The target is a cupin domain-containing protein from an unclassified Thiohalobacter, and the sequence may cover just one domain of it.

Target sequence: MRHVPAGSTRRQPVSHDPGLLKSVWLGAGEVAGLTQLARTRLPAGTVTRAHAHTDMTELFILLEGRLQACIDGRELTLAAGDCLVVAPGESHRLHNPGPGEADLIHFGLAPSTPGTRADPGL

Starting minibinder: SEERERAKKELERLIDGLVRAMREYEKSSDPKTRERAKRAFKRYRERIVALLFKYDPEEQLERYQEIVKNPLYQEIFRAAQ

The predicted pose of the binder on its target:
């Protein structure tokens, strides 16, 4: 069992946007297959750099605010409570159209073992 | 490509316009002048984001992102909503 209190998180620059800080709950490899589990608050008007990860699936969960995304040229808008899943190799970028901060949790997952299937039921 | 280079030049003009609108808003106490500056800010910002989304030019994105961190940008953004 692991408990990471919100006040104990490590603050790190976002790799492609070093003026943004993320709160890191779990670093890469602390849980098998997890690259990093972090929370980021994007100021209104923020546009992130486009990038793609060839070796992970990246997940974004929007806790509060609004978020626009462009995934390989396809645009969509997220509302609070939405989850965005970005496949390996898909180029993505984010924009906060405002009016407030966009508050999101994000993490990467390494490719699963072949034949593995998640079962969330009993 | 020629289209990408045109987009970079247009972004420089739009970002310059954004900065001018921000400065005009900051230095003026006249309500009508401030309202014009907010409208200009909104138009420039929308055009900038559209081009950044389409072309992803590194230098212009970095320049815009530095402006986003400016407290004046955040103040005007809220006022323009």
């Amino acid at each position: 069992m692991r408990h990471v209190p919100a006040g104990s998180t490590r603050r790190q620059p976002v790799s492609h946007d070093p003026g943004l800080l993320k709160s890191v709950w779990l670093g890469a490899g602390e849980v098998a297959g997890l690259t990093q589990l972090a929370r980021t608050r994007l100021p209104a008007g923020t546009v992130t750099r486009a990038h793609a990860h060839t070796d992970m699936t990246e997940l974004f969960i929007l806790l509060e605010g609004r978020l626009q995304a462009c995934i390989d040229g396809r645009e969509l808008t997220l509302a609070a409570g939405d989850c965005l899943v970005v496949a390996p190799g898909e180029s993505h970028r984010l924009h906060n159209p405002g009016p407030g901060e966009a508050d999101l949790i994000h993490f990467g997952l390494a490719p699963s073992t072949p034949g593995t299937r998640a079962d969330p039921g009993l | 490509s020629e289209e990408r280079e045109r987009a970079k030049k247009e972004l420089e003009r739009l970002i310059d316009g954004l900065v001018r609108a921000m400065r005009e808003y900051e230095k003026s106490s006249d309500p009508k002048t401030r309202e014009r500056a907010k409208r200009a800010f909104k138009r420039y910002r929308e055009r900038i984001v559209a081009l950044l989304f389409k072309y992803d030019p590194e230098e212009q994105l970095e320049r815009y992102q530095e402006i986003v961190k400016n407290p004046l940008y955040q103040e005007i953004f809220r006022a323009a909503q």

All structures and binding outcomes here are computed predictions, not measurements.

The first round tried F77Y, which was predicted to be severely damaging. Phe77, on the binder's fourth helix, had rested against the target's loop residues Ala44, Gly45, Pro97 and Gly98. With tyrosine there, no reliable bound structure emerged. The only addition was a hydroxyl, so this patch of small residues and backbone may have lacked room or a partner for a polar tip on a rigid ring.

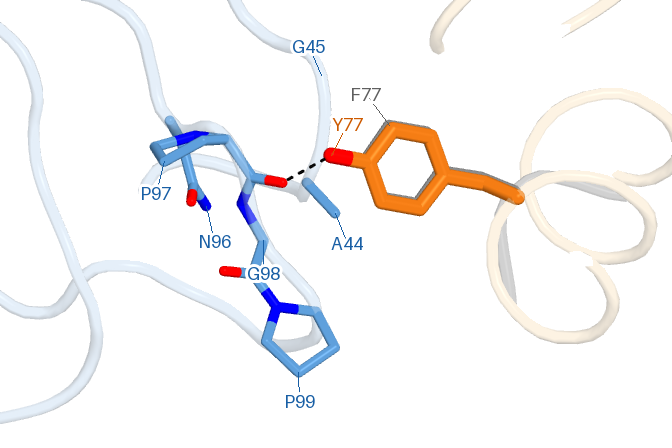
F77Y beside the target's Ala44, Gly45, Pro97 and Gly98, with the old side chain gray, the new one orange and target residues blue. Dashes in these pictures mark polar contacts in a single prediction; the description keeps to bonds found in a majority of the models.

Round two introduced L52P and was expected to hurt badly. Leu52, in the binder's second helix, had lain against the target's Val47, and the proline variant could not be placed with confidence. Proline lacks the backbone NH that a helix uses for hydrogen bonding, so it probably distorted this stretch, including the neighbouring Phe53.

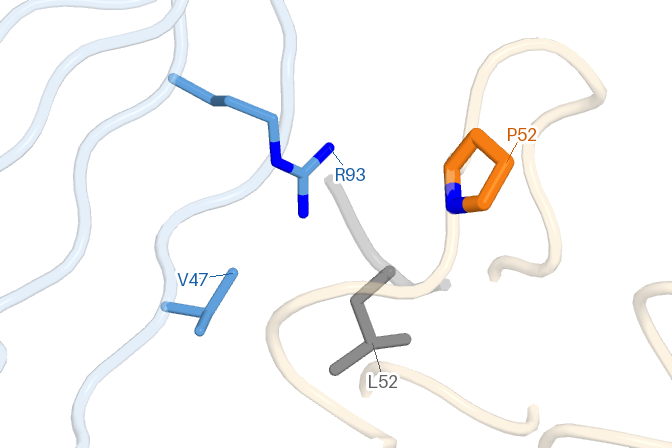
L52P laid onto the earlier design's pose, near the target's Val47 and Arg93.

L52I and F77Y went in together in round three, and the prediction was again heavy damage. No dependable complex remained to show what became of the binder's contacts with the target's Val47 and the loops around Gly45 and Pro97. Since F77Y had done as much alone, this said little about isoleucine at 52.

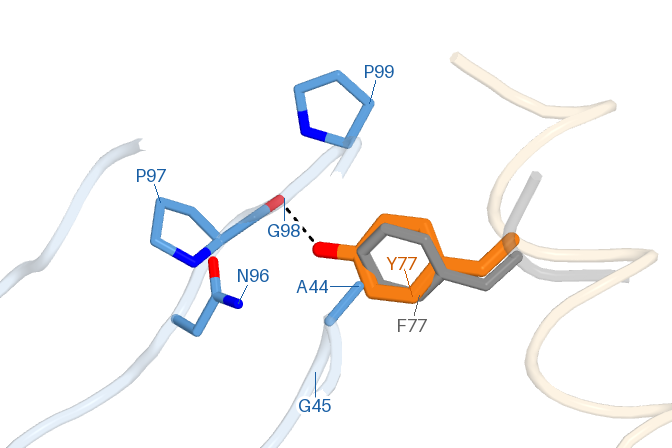
F77Y from the paired mutation, with the target's Ala44, Gly45 and Asn96 to Pro99.

Round four combined E58M and Q65R on the binder's third helix, a pair predicted to be damaging. Met58 still touched the target's Arg49 but could not keep the glutamate's salt bridge. Gln65 had sat against the target's Thr46 and Val47 and hydrogen-bonded to the Val47 backbone, whereas Arg65 reached toward Asp17 and Leu20, forming a salt bridge with the aspartate. The binder's Tyr64 also lost its packing on the target's Gly45 and Val47. The new ion pair apparently did not repay these losses, though the blame could not be divided between the mutations.

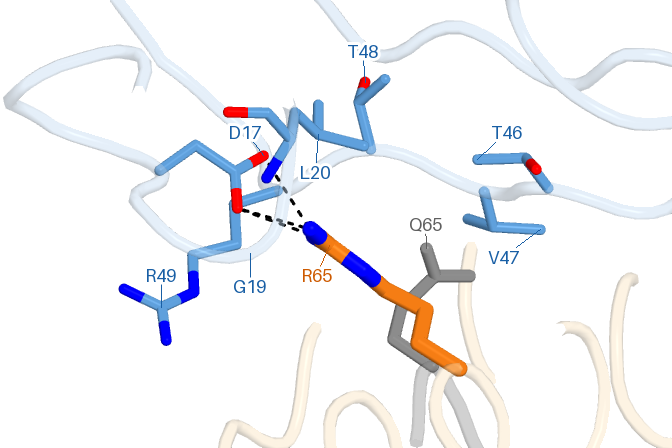
Q65R among the target's Asp17, Leu20, Thr46, Val47 and Arg49.

F77M, in round five, was predicted to be advantageous, and the variant became the incumbent. Of the target residues that the phenylalanine had touched, Met77 kept only Ala44. The binder's Phe53 also lost contact with the target's Leu94, and the binder's Asp56 stopped packing on the target's Ala50. The contacts therefore did not explain the gain. Possibly a flexible, nonpolar chain fitted these loops more easily than a ring.

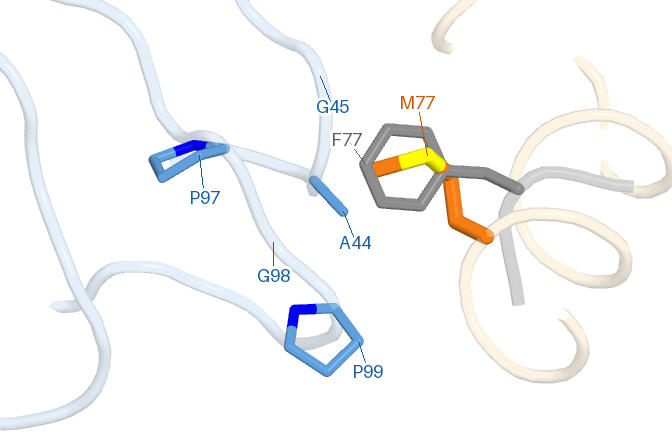
F77M next to the target's Ala44, Gly45, Pro97, Gly98 and Pro99.

Round six added E58D and K69R, which together were expected to help and were carried forward. In the incumbent's model, Glu58 had merely leaned on the target's Arg49, while the shorter Asp58 formed a salt bridge with it. Further along the third helix, Lys69 had only grazed the target's Gly19, and Arg69 settled against it, as a flat guanidinium group can against exposed backbone. The binder's Phe53 also regained the target's Leu94. Either mutation, or both, could have supplied the benefit.

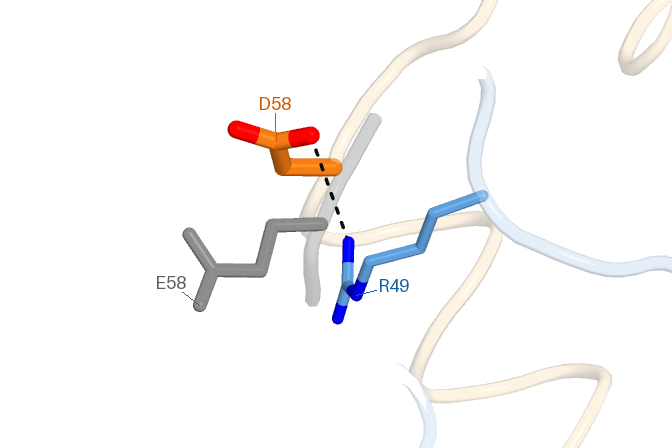
E58D and the target's Arg49.

For round seven the mutation was E26D, predicted to be tolerated with essentially no change. Position 26 lay on the binder's first helix, and neither acid made a lasting contact with the target. Shortening a side chain there while keeping its charge presumably gave the interface little to respond to. The incumbent stayed.

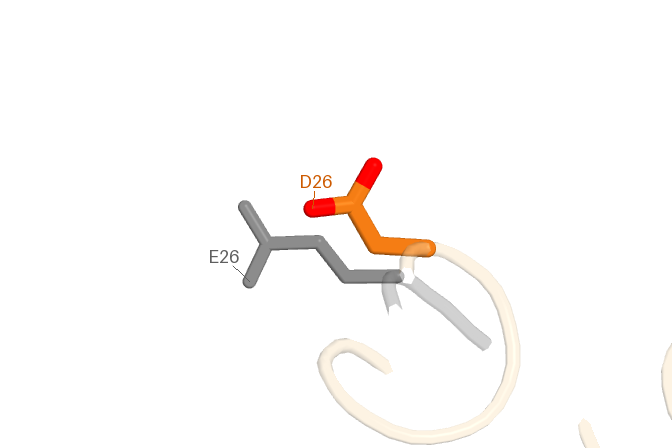
E26D, with no target residue near enough to be drawn.

R69D followed in round eight and was expected to hurt. The binder gave up the contact between Arg69 and the target's Gly19, and Asp69 only brushed the target's Pro43. This suggested that the arginine was useful, although lost reach and reversed charge could not be told apart as causes.

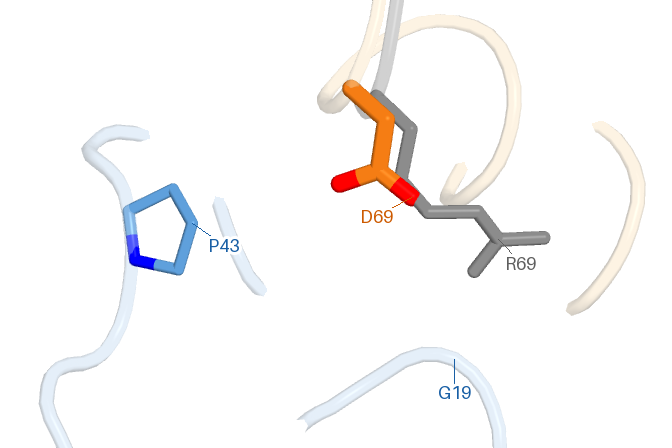
R69D near the target's Gly19 and Pro43.

Round nine paired R45M with Q65N, and the predicted effect was neutral, so neither was kept. Arg45, on the binder's second helix, had hydrogen-bonded to the target's His95, which Met45 hardly reached. Asn65 no longer packed against the target's Thr46 and Val47 but preserved the hydrogen bond to the Val47 backbone. A backbone hydrogen bond from the binder's Leu52 to the target's Arg93 also disappeared. Unless the mutations offset each other, the lost contacts were dispensable, and the amide's bond to the backbone may have been what mattered at 65.

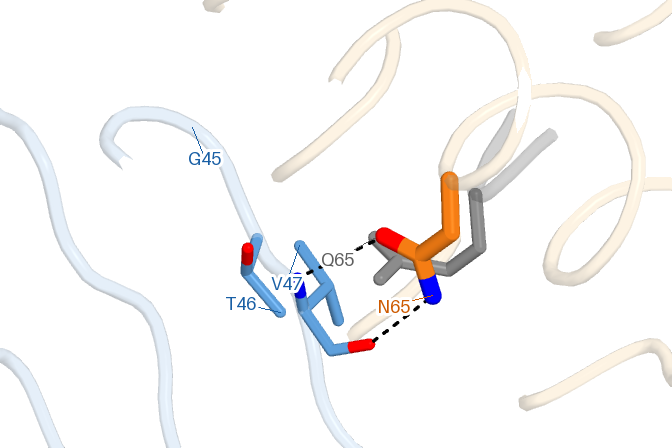
Q65N alongside the target's Gly45, Thr46 and Val47.

Severe damage was predicted for F53D in round ten. The binder's Phe53 had covered a broad patch formed by the target's Val47 and the strand residues Cys70, Glu75, Arg93, Leu94 and His95. With aspartate, the model found no convincing way to dock the binder. A small, charged side chain would have left that surface uncovered and put a negative charge near Glu75, which likely outweighed any attraction to Arg93.

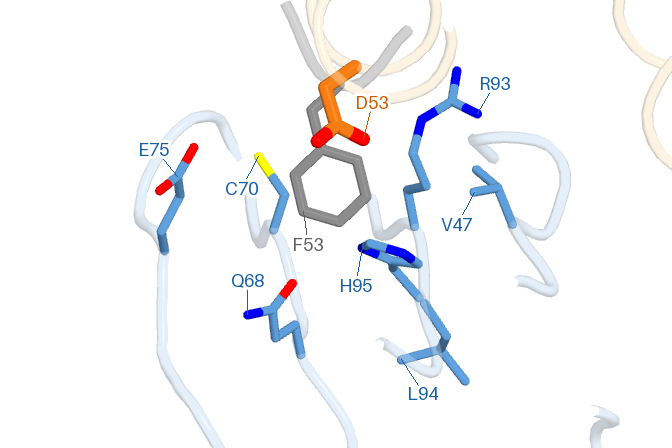
F53D facing the target's Val47, Cys70, Glu75, Arg93, Leu94 and His95.

Round eleven brought E62K and M77R, a combination expected to hurt greatly. On the binder, Glu62 had been at the fringe of the target's Arg49, and Met77 had been against the target's Ala44. The variant yielded no trustworthy complex. Lysine could have repelled Arg49, and arginine put a charge where nonpolar side chains had done best, but neither idea was tested separately.

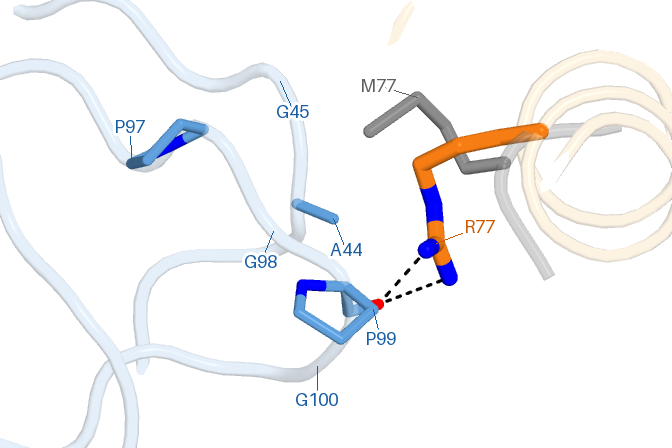
M77R by the target's Ala44, Gly45 and Pro97 to Gly100.

Q74K, the sole mutation in round twelve, was predicted to be highly damaging. Gln74, on the binder's fourth helix, had hydrogen-bonded to the backbone of the target's Ala44, and with lysine the binding mode became uncertain. An amide can both donate and accept hydrogen bonds, while lysine only donates and is costly to shield from water. The site seemed to need the neutral group or its particular geometry.

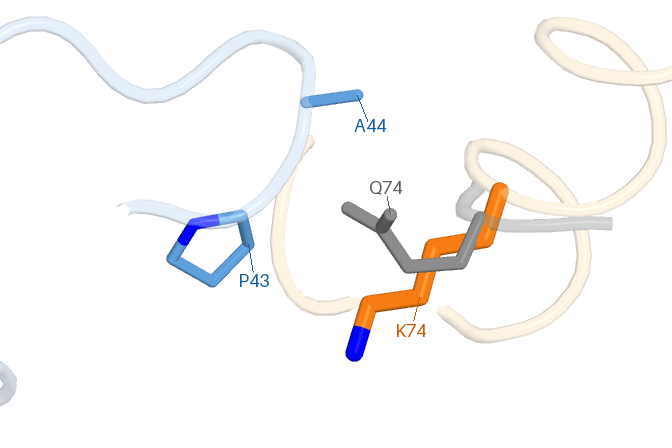
Q74K beside the target's Pro43 and Ala44.

In round thirteen, F53W was predicted to be advantageous and gave a new incumbent. Like the phenylalanine, Trp53 lay on the target's Cys70, Arg93, Leu94 and His95. It let go of Val47 but reached Ala69, hydrogen-bonded to Glu75 and made a backbone hydrogen bond to Arg93. Elsewhere, the binder's Asp56 recovered a hydrogen bond to the target's Ala50 backbone, while the binder's Tyr64 slipped off Val47. The indole probably suited this patch because it offered both a broad nonpolar face and an NH for the nearby acid.

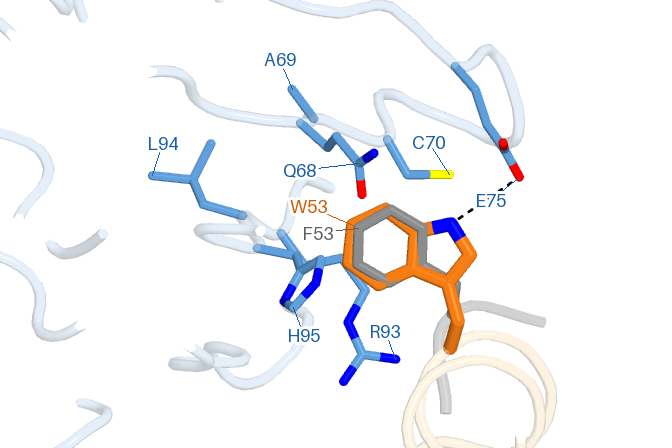
F53W against the target's Ala69, Cys70, Glu75, Arg93, Leu94 and His95.

Round fourteen joined Q65R to R69Q, and the pair was expected to hurt. Arg65 again exchanged the glutamine's contacts with the target's Thr46 and Val47 for a salt bridge to Asp17, this time also coming close to the target's positively charged Arg49. Gln69 hydrogen-bonded to the target's Gly19 backbone in place of the arginine's packing, and the binder's Tyr64 stopped packing on the target's Gly45. Both variants containing Arg65 had lost the bond to the Val47 backbone and fared worse, which cast suspicion on it, but each carried another mutation too.

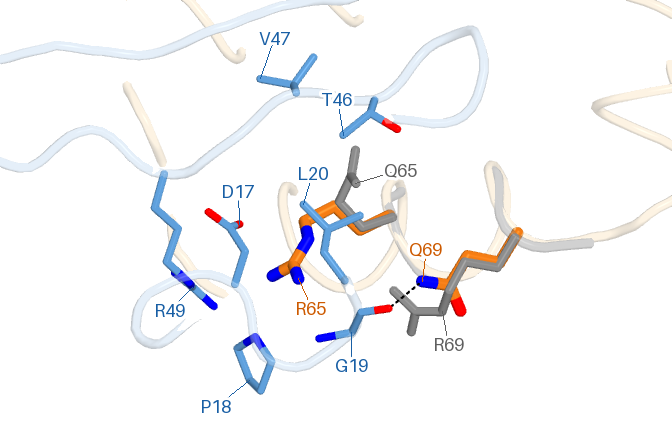
Q65R and R69Q with the target's Asp17, Gly19, Thr46, Val47 and Arg49.

The prediction for M77I, in round fifteen, was that it would be damaging. Ile77 touched the target's Ala44 just as the methionine had, and the binder's Arg45 even gained a hydrogen bond to the target's Pro97 backbone, so the contacts offered no explanation. Isoleucine is stiffer and branches next to the backbone, which hinted that shape mattered here as well as nonpolar character.

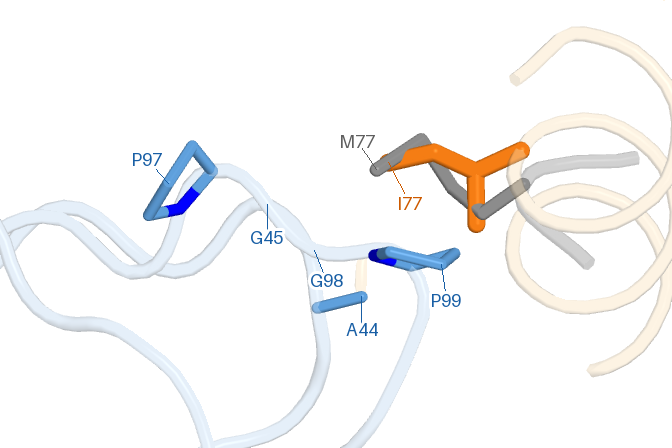
M77I near the target's Ala44, Gly45, Pro97, Gly98 and Pro99.

Round sixteen tested W53H, which was expected to hurt severely. The tryptophan's hold on the target's strands, including its bond to Glu75, gave way to a complex that could not be modelled reliably. Histidine also has a ring NH, but it is smaller and more polar. Taken with the phenylalanine and aspartate results, this pointed to a large nonpolar surface as the main requirement at 53.

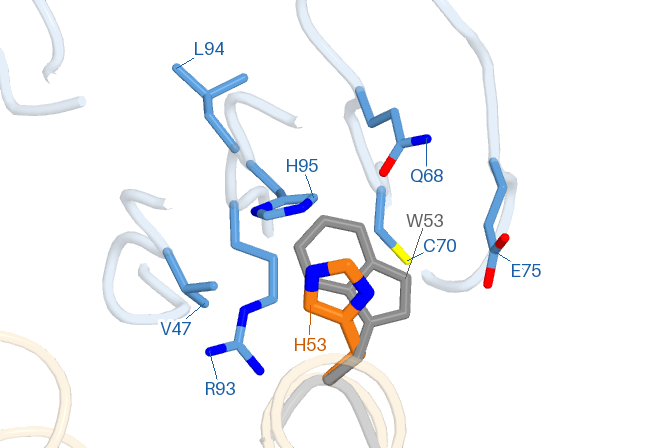
W53H laid onto the earlier design's pose, by the target's Cys70, Glu75, Arg93, Leu94 and His95.

I15L, in round seventeen, was predicted to be tolerated and to make little difference. Neither side chain at this site on the binder's first helix engaged the target steadily. The binder's Tyr64 resumed its contact with the target's Val47, but with no evident benefit, and the incumbent was retained.

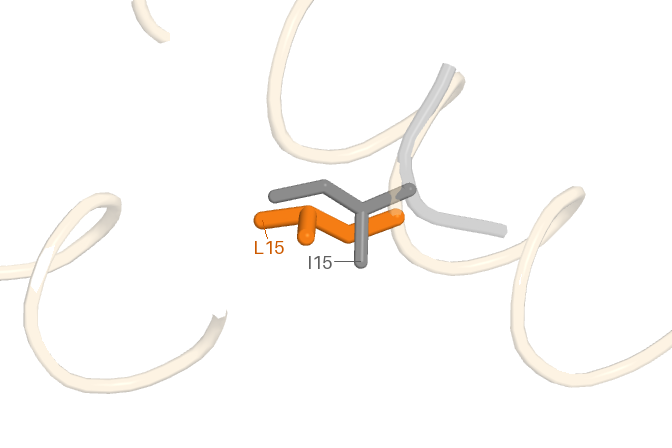
I15L, with no target residue close enough to appear.

The best design carried F53W, E58D, K69R and F77M. It was predicted to bind far better than the starting minibinder, and its interface was modelled with confidence.

Final sequence: SEERERAKKELERLIDGLVRAMREYEKSSDPKTRERAKRAFKRYRERIVALLWKYDPDEQLERYQEIVRNPLYQEIMRAAQ

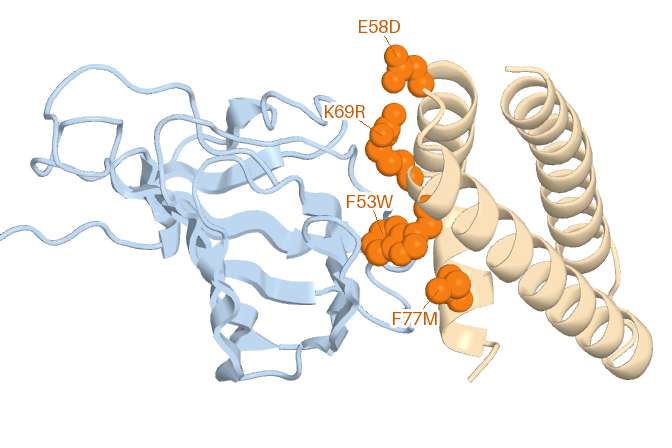
The whole final complex, with the target pale blue, the binder pale orange and the side chains that differ from the start as orange spheres.

For this target, the predictions favored a large aromatic side chain at binder position 53, covering the strands around Cys70 and Arg93 to His95. Tryptophan, which also bonded to the target's Glu75, was the best tried. Along the target's loop from Ala44 to Val47, they favored neutral groups that hydrogen-bond to backbone: the binder's Gln74 and an amide at 65, accompanied by Tyr64, which was never varied. Position 77 did best with flexible, nonpolar methionine. Around these sites, the preferred design set the binder's Asp58 against the target's Arg49 and Arg69 against the target's Gly19, two changes that arrived together. Its unvaried Asp56 paired with the target's Arg93, and Val49 and Leu61 supplied packing on the target's Val47.

The predictions argued against aspartate or histidine at binder position 53, proline at 52, aspartate at 69, lysine at 74, and tyrosine or isoleucine at 77. Arginine at 65 or 77, methionine at 58, lysine at 62 and glutamine at 69 were suspect only from combined mutations, and conservative swaps on the first helix offered no predicted gain.